# Side-chain swaps in a nanobody against an LGFP repeat protein

A surface that mixes charges, amides and hydrophobic groups poses a chemical problem: a binder must cover the nonpolar parts while replacing the water it strips from the polar ones. The site examined here, a short helix with neighbouring loops and strands, was such a surface. It belonged to an LGFP repeat-containing protein from Mycobacteriaceae, possibly represented by a single domain.

Target sequence: MAPSSTGAAPTSTQIAGKNGTEYTVEGPILAKWETLNDEQKKDLGAPYDNQKNTLDNSGVYQQYDGGVLIYRNGGPVYLVWGKIRDAWNDNQASQGKLGYPTADEMKEPDGSYKSTFEHGTITWKEGDEKATVTAS

Starting nanobody (VHH): QVQLQESGGGLVQPGGSLRLSCAASGSSVTDYPMGWYRQPPGKQREWVATITKSGDTNYADSVKGRFAISRDNAKNTVYLQMNDLKPEDTAVYYCNAFHNMEASWGQGTQVTVSS

Predicted complex (target, then binder):
């Protein structure tokens, strides 16, 4: 009797980057990636590196052409992208005054986009060159 | 790739001052958020100060009012002015350039504050 293959979800997978190099997407980051719909995956694009620890080792991230998937150790994975990611990076991202994201980006009733972080928020209105950082 | 070279460390008495320099090559200091970190003896590296691409500054509580980060775009150099130095400021000081969740680091410069 041959053992049957069960449909257990993989804990890692290989995804090709733009140049054809395959990168490992794994663990909590893979689980988050699998929740993204087709448009989100298209906008996020391909990974261009394997996952890495943040500089102080308090979290894990993986870089994609269009954004980053990141979590503080023990917490949920969130997506940071676009002009909000640019402003966050300018403040040294998770290592700076704002800290880690605490939710995915949300569209506000006025049509702007907002991401929440441990110590502040970043908002962006479509058409603006730069996002606005509000630290707390 | 940006390369960073720190200088200006040394031995100083408590209450004294030093200015650290971080000369950059390969890229402009205005292309990245730049920062200073330090590693005290037997401890992990800790954040000291950051200057954003637009020039906004931020500081760890332990150094506020005593340290000032600045940059000179013409010399492609970032500075850390350290005043009212205390023995607990003794550390190897590192400059970094932050890009896409990663850092380029200098080699470090030793600051020793002792009576």
């Amino acid at each position: 009797m041959a053992p049957s293959s069960t449909g257990a979800a993989p804990t890692s997978t290989q995804i090709a980057g733009k140049n054809g190099t395959e990168y490992t997407v794994e663990g909590p980051i893979l689980a988050k990636w699998e929740t993204l719909n087709d448009e989100q995956k298209k906008d996020l694009g391909a990974p261009y590196d394997n996952q890495k620890n943040t500089l102080d080792n308090s979290g894990v991230y993986q870089q994609y052409d269009g954004g980053v998937l990141i979590y503080r150790n023990g917490g949920p994975v969130y997506l940071v992208w676009g002009k909000i990611r640019d402003a966050w990076n300018d403040n040294q991202a998770s290592q700076g005054k704002l800290g880690y994201p605490t939710a995915d980006e949300m569209k506000e009733p006025d049509g702007s986009y907002k991401s929440t972080f441990e110590h502040g928020t970043i908002t962006w209105k479509e058409g603006d060159e730069k996002a606005t950082v509000t630290a707390s | 790739q940006v390369q960073l070279q720190e200088s200006g460390g040394g031995l100083v008495q408590p209450g004294g001052s030093l200015r650290l320099s971080c000369a950059a090559s390969g890229s402009s200091v205005t292309d990245y958020p730049m920062g200073w970190y330090r590693q005290p003896p037997g401890k992990q590296r800790e954040w000291v100060a950051t200057i954003t691409k637009s020039g906004d500054t931020n500081y760890a509580d332990s150094v506020k009012g005593r340290f000032a980060i600045s940059r000179d775009n013409a010399k492609n150099t970032v500075y850390l002015q350290m005043n009212d130095l205390k023995p607990e400021d003794t550390a190897v000081y590192y400059c970094n350039a932050f890009h896409n969740m990663e850092a380029s680091w200098g080699q470090g410069t030793q600051v020793t504050v002792s009576s």

All structures and outcomes were computational predictions, and none was tested experimentally. Residues were numbered sequentially along each chain, not by an antibody scheme. Every swap was made in the binder, and each design was compared with the parent sequence, meaning the best one up to that point.

## CDR3 and the helix region

The first design was S54->G/F98->W. In CDR2, S54 had grazed target D90, while F98 in CDR3 had rested against target L55, Q92 and A93. In this model, the pair appeared to leave the binder better at binding. G54 made no stable contact, whereas W98 packed against target N89, Q92, A93 and Q95 and hydrogen-bonded to N89. The larger indole, with its NH donor, was the likelier cause, although this design did not separate the swaps. Both entered the parent sequence.

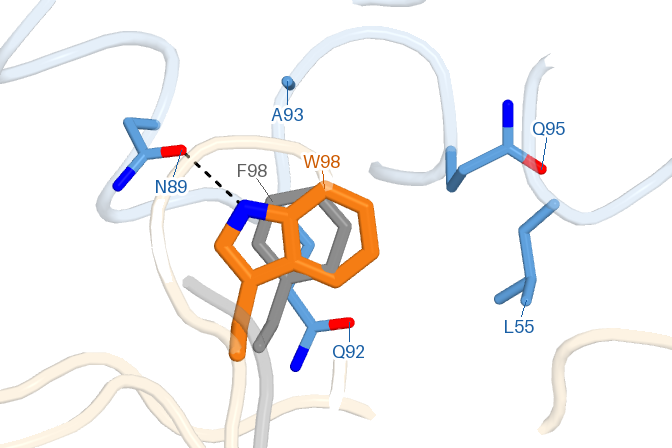
F98->W is shown with the old side chain in gray, the new one in orange and target L55, N89, Q92, A93 and Q95 in blue. In every panel, a dashed line is a polar contact in that particular model; the text follows the consensus of the predictions, so the two can differ.

N96->D altered a CDR3 amide that hydrogen-bonded to target Q92. Recognition of the target was predicted to deteriorate, and N96 stayed. D96 still bonded to Q92, which gained a bond from binder T50 and lost one from the binder's M34 backbone. A charge with only a neutral partner may have been costly to desolvate.

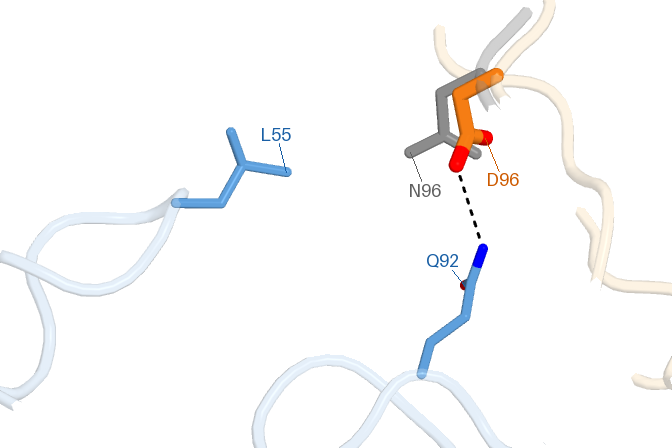
N96->D is shown with target L55 and Q92.

E102->D shortened a CDR3 acid that formed a salt bridge with target K52 but also lay near the like-charged D49. Modelled engagement persisted essentially unchanged, so E102 was kept. D102 merely brushed target L55. Losing the attraction and the repulsion together may have cancelled out.

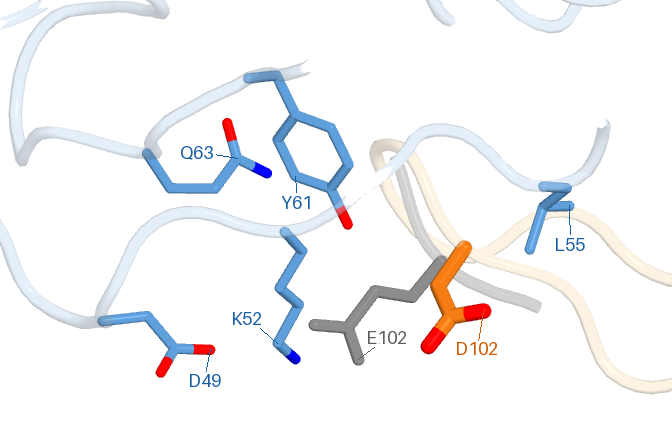
E102->D is shown with target D49, K52, L55, Y61 and Q63.

## CDR2 and the contacts around target K97

K53->R/N58->Y/Y59->T changed CDR2. K53 had touched target D90 and bonded to it through the backbone, N58 had lain against target K97, and Y59 had lacked a stable partner. Much tighter binding was computed, and all three swaps joined the parent sequence. R53 added a salt bridge to D90, Y58 spread across target N91, K97, V133 and A135, and T59 grazed K97. Framework residues Y37 and W47 also met the target. Charge pairing and broader aromatic packing plausibly helped, but their shares were unresolved.

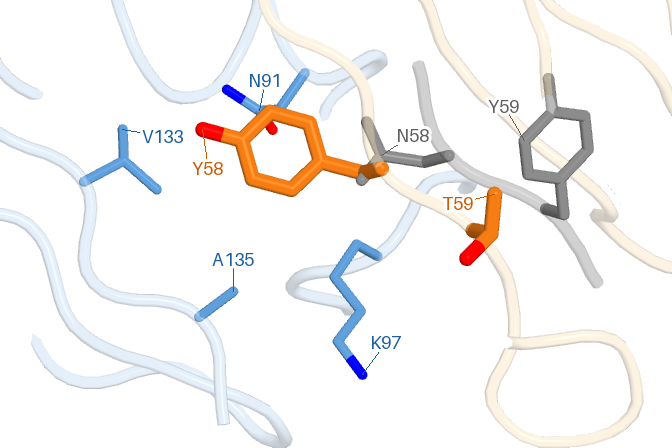
N58->Y and Y59->T are shown with target N91, K97, V133 and A135.

Y58->N/N100->D removed that tyrosine's broad packing and changed a CDR3 amide that bonded to target Y48 and Q63. The predicted hold was looser, and the design was set aside. N58 reached only target K97. D100 gained a salt bridge to target R85 but lost the side-chain bond to Q63. The new ion pair apparently did not repay the combined losses.

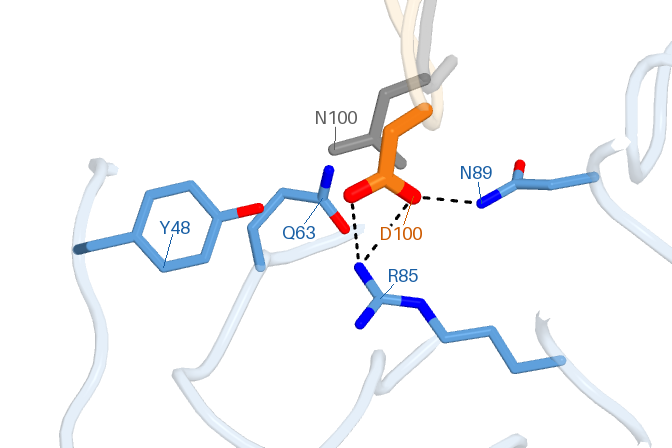
N100->D is shown with target Y48, Q63, R85 and N89.

## CDR3 position 98

W98->F was tested alone. The tryptophan had packed on target L55, N89, Q92, A93 and Q95 and hydrogen-bonded to N89, including its backbone. The swap greatly weakened the predicted interaction and was not retained. F98 kept L55, Q92 and A93 but lost N89 and Q95. This isolated the value of tryptophan, probably a combination of reach and hydrogen bonding.

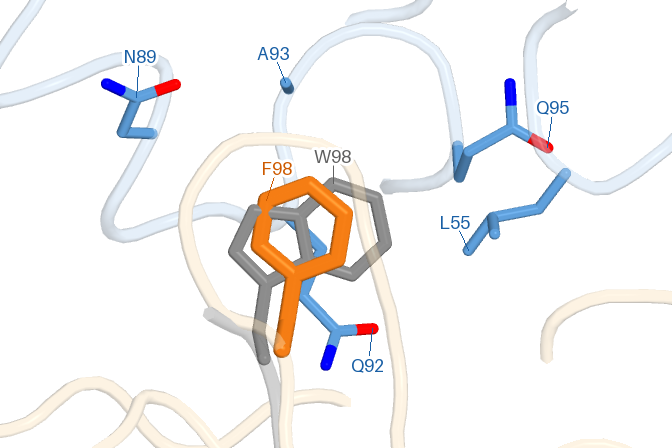
W98->F is shown with target L55, N89, Q92, A93 and Q95.

Y58->I/T59->Q/W98->Y replaced the aromatics lying on target N91 and K97 and on target N89 and Q92, along with the threonine that grazed K97. The model left this binder far worse at binding, so the parent sequence stood. I58 touched only K97, and Q59 had no lasting contact. Y98 packed on N89 without bonding to it and missed target Q95. Its hydroxyl seemed a poor substitute for the indole NH, though the other swaps may have contributed.

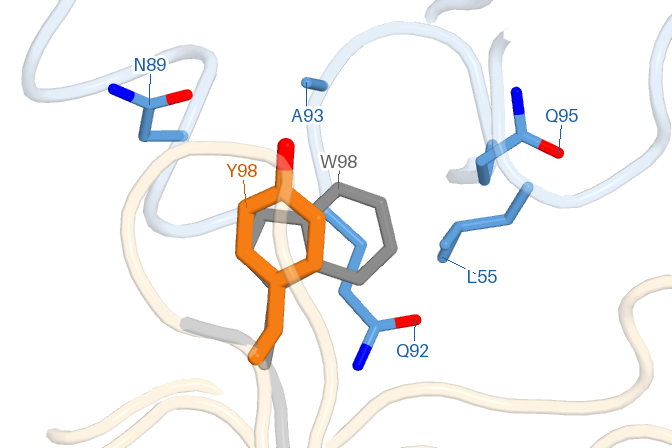
W98->Y is shown with target L55, N89, Q92, A93 and Q95.

Y58->N/W98->F restored the starting residues at the same two aromatic contact sites. Recognition was expected to deteriorate sharply, and neither swap was kept. N58 bonded to target K97 but covered nothing else, and F98 touched target N89 without a hydrogen bond. Since W98->F alone had been very damaging, the cost of Y58->N remained uncertain.

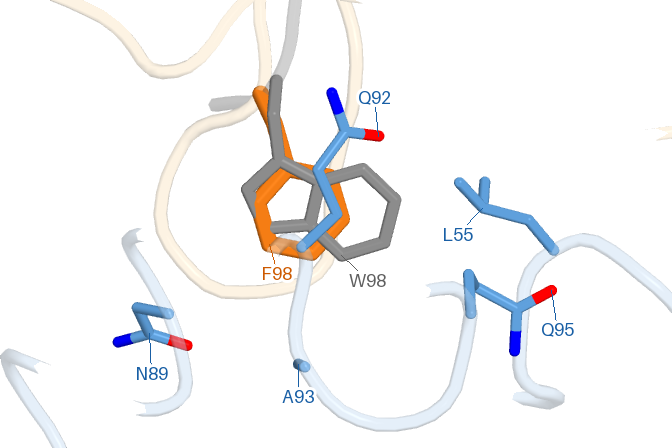
W98->F, made here with Y58->N, is shown with target L55, N89, Q92, A93 and Q95.

## Glycines in CDR1 and CDR2

G35->A/G54->E added side chains where the CDR1 and CDR2 glycines had lightly contacted target Q92 and D90, respectively. Predicted engagement waned markedly, and both glycines stayed. A35 packed on Q92 and E54 formed a salt bridge with target K130, but binder Y37, W47 and T50 lost packing contacts. Crowding at Q92 or an acid near D90 could have been responsible.

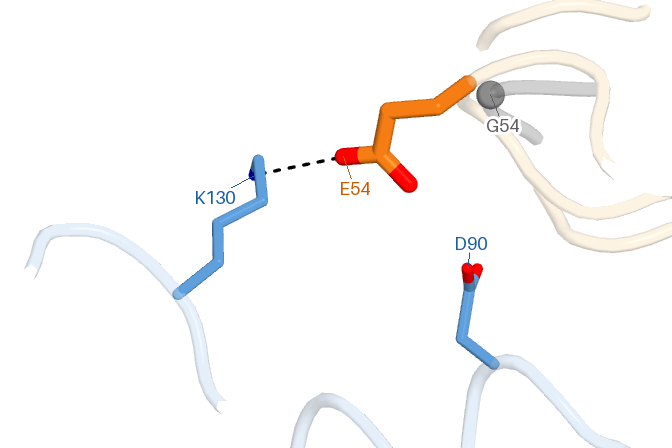
G54->E is shown with target D90 and K130.

## CDR3 and the hydrophobic patch

M101->F replaced a flexible CDR3 side chain lying on target Y61, W88 and A93. Tighter binding was computed, and F101 entered the parent sequence. The ring kept those partners and also reached target V68 and I70. A larger, rigid hydrophobe probably filled this nonpolar patch more completely.

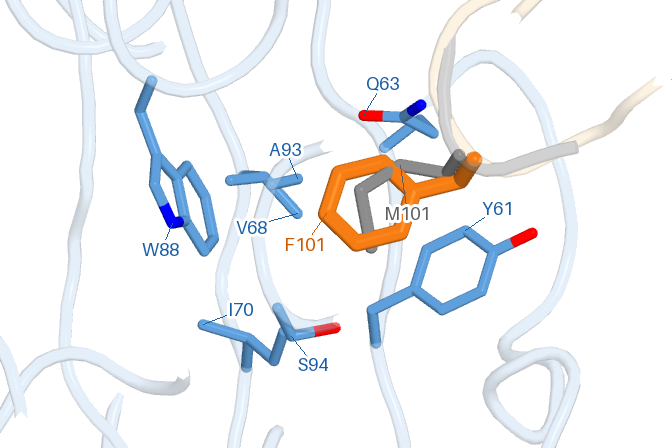
M101->F is shown with target Y61, Q63, V68, I70, W88, A93 and S94.

## The rim and its polar contacts

P33->F/Y58->F changed a CDR1 proline resting on target D90 and the tyrosine now covering target N91, K97 and A135. The modelled hold became much looser, and the design was dropped. The binder shifted: F33 touched target D90, N91 and Q92, while F58 lost steady contact. Bulk at position 33 may have displaced the binder, so the loss could not be assigned to the missing tyrosine hydroxyl.

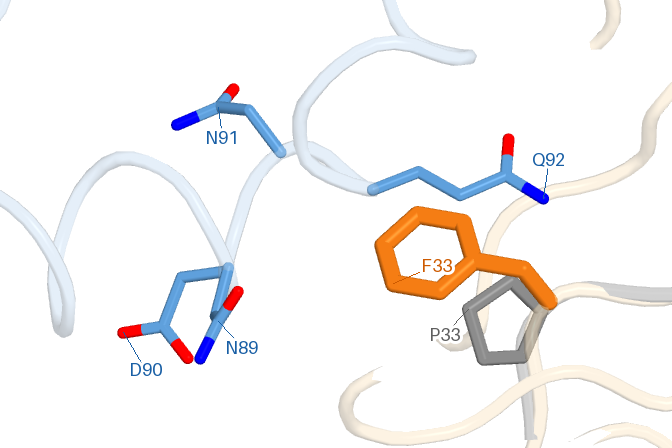
P33->F is shown with target N89, D90, N91 and Q92, with the old binder superimposed on the new pose.

T52->Y enlarged a small CDR2 residue seated against target D90. This greatly weakened the predicted interaction, so T52 remained. Y52 packed on target N91 and bonded to the K97 backbone, but binder P33 lost D90, Y37 lost its bond to target Q92 and W47 lost target Q95. The ring probably could not fit without unseating its neighbours.

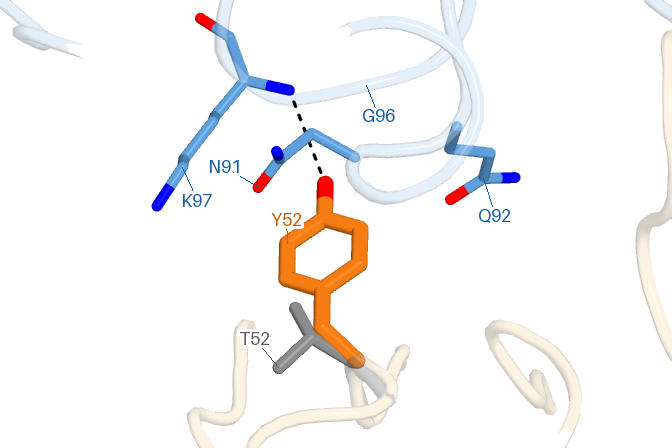
T52->Y is shown with target N91, Q92, G96 and K97, with the old binder superimposed on the new pose.

G54->S/Y58->N/W98->F reverted the glycine beside target D90, the tyrosine on target N91, K97 and A135, and the tryptophan bonded to target N89. The binder appeared far worse at binding in the model, and the parent sequence was unchanged. S54 grazed target K130, N58 retained only K97, and F98 lost N89 and Q95. Binder W47 also lost its packing. F101 evidently could not offset these losses.

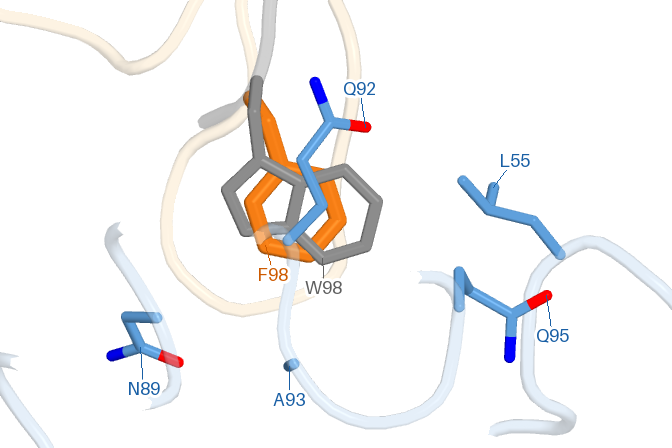
W98->F, made here with G54->S and Y58->N, is shown with target L55, N89, Q92, A93 and Q95.

N96->D/N100->Q altered the CDR3 amides that bonded to target Q92 and to target Y48 and Q63, respectively. Recognition was predicted to deteriorate severely, and both asparagines were kept. D96 still bonded to Q92. Q100 retained the backbone bond to Q63 but lost the side-chain bonds to Y48 and Q63. The longer amide was probably misaligned, adding to the penalty already seen for D96.

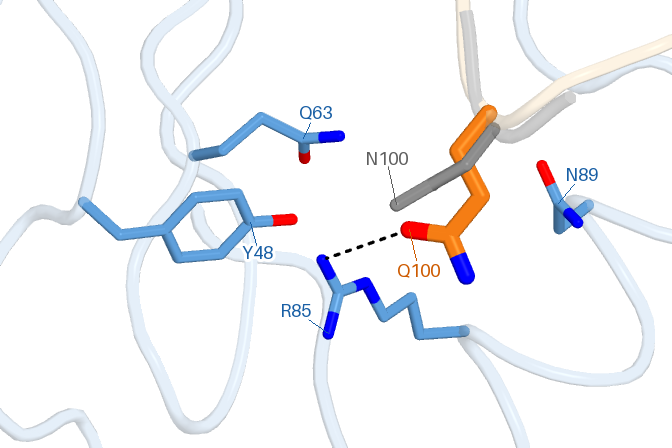
N100->Q is shown with target Y48, Q63, R85 and N89.

T52->R/Y58->E placed charges where threonine had touched target D90 and tyrosine had covered target N91, K97 and A135. Modelled engagement waned steeply, and the design was not carried forward. R52 bonded to N91 but approached the like-charged K97, which E58 only grazed. Bulk, repulsion and lost aromatic packing were all plausible causes.

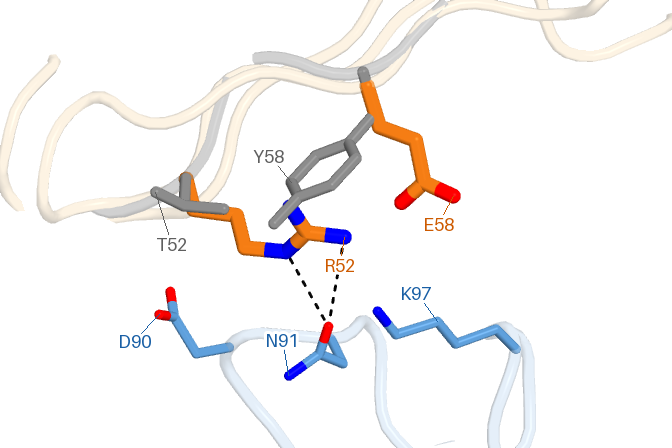
T52->R and Y58->E are shown with target D90, N91 and K97, with the old binder superimposed on the new pose.

## What the predictions favored

The best design overall carried K53->R/S54->G/N58->Y/Y59->T/F98->W/M101->F. It was predicted to bind far better than the starting nanobody, with a confidently modelled interface.

Final sequence: QVQLQESGGGLVQPGGSLRLSCAASGSSVTDYPMGWYRQPPGKQREWVATITRGGDTYTADSVKGRFAISRDNAKNTVYLQMNDLKPEDTAVYYCNAWHNFEASWGQGTQVTVSS

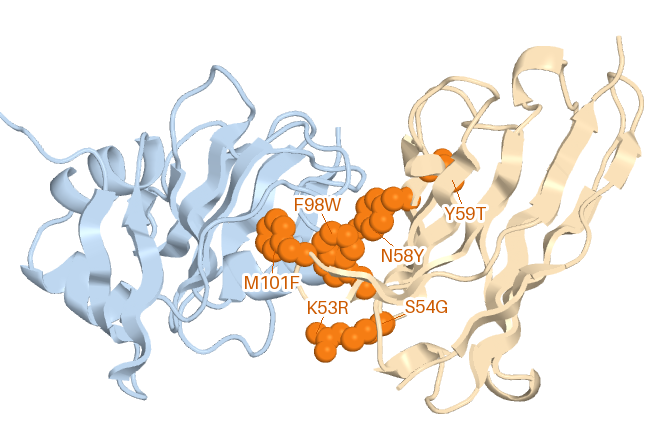
The final complex is shown with the target in pale blue, the binder in pale orange and the side chains that differ from the start as orange spheres.

The predictions favored aromatics matched to their surroundings. Single swaps supported tryptophan at binder position 98, where it could both pack and bond to target N89, and phenylalanine at 101, against target Y61, V68, I70, W88 and A93. Tyrosine at 58, across target N91 and K97, and arginine at 53, paired with target D90, were also favored, although neither was tested alone.

Around these, the model preferred compact, neutral binder residues: N96 for target Q92, N100 for target Y48 and Q63, and P33 and T52 against target D90, with glycines at 35 and 54. Position 102 tolerated either acid. The changes to avoid were bulk at 52 and possibly 33, an acid at 96, and smaller rings at 98. New salt bridges did not rescue designs that gave up existing contacts, including those of framework Y37 and W47 along target Q92 to K97.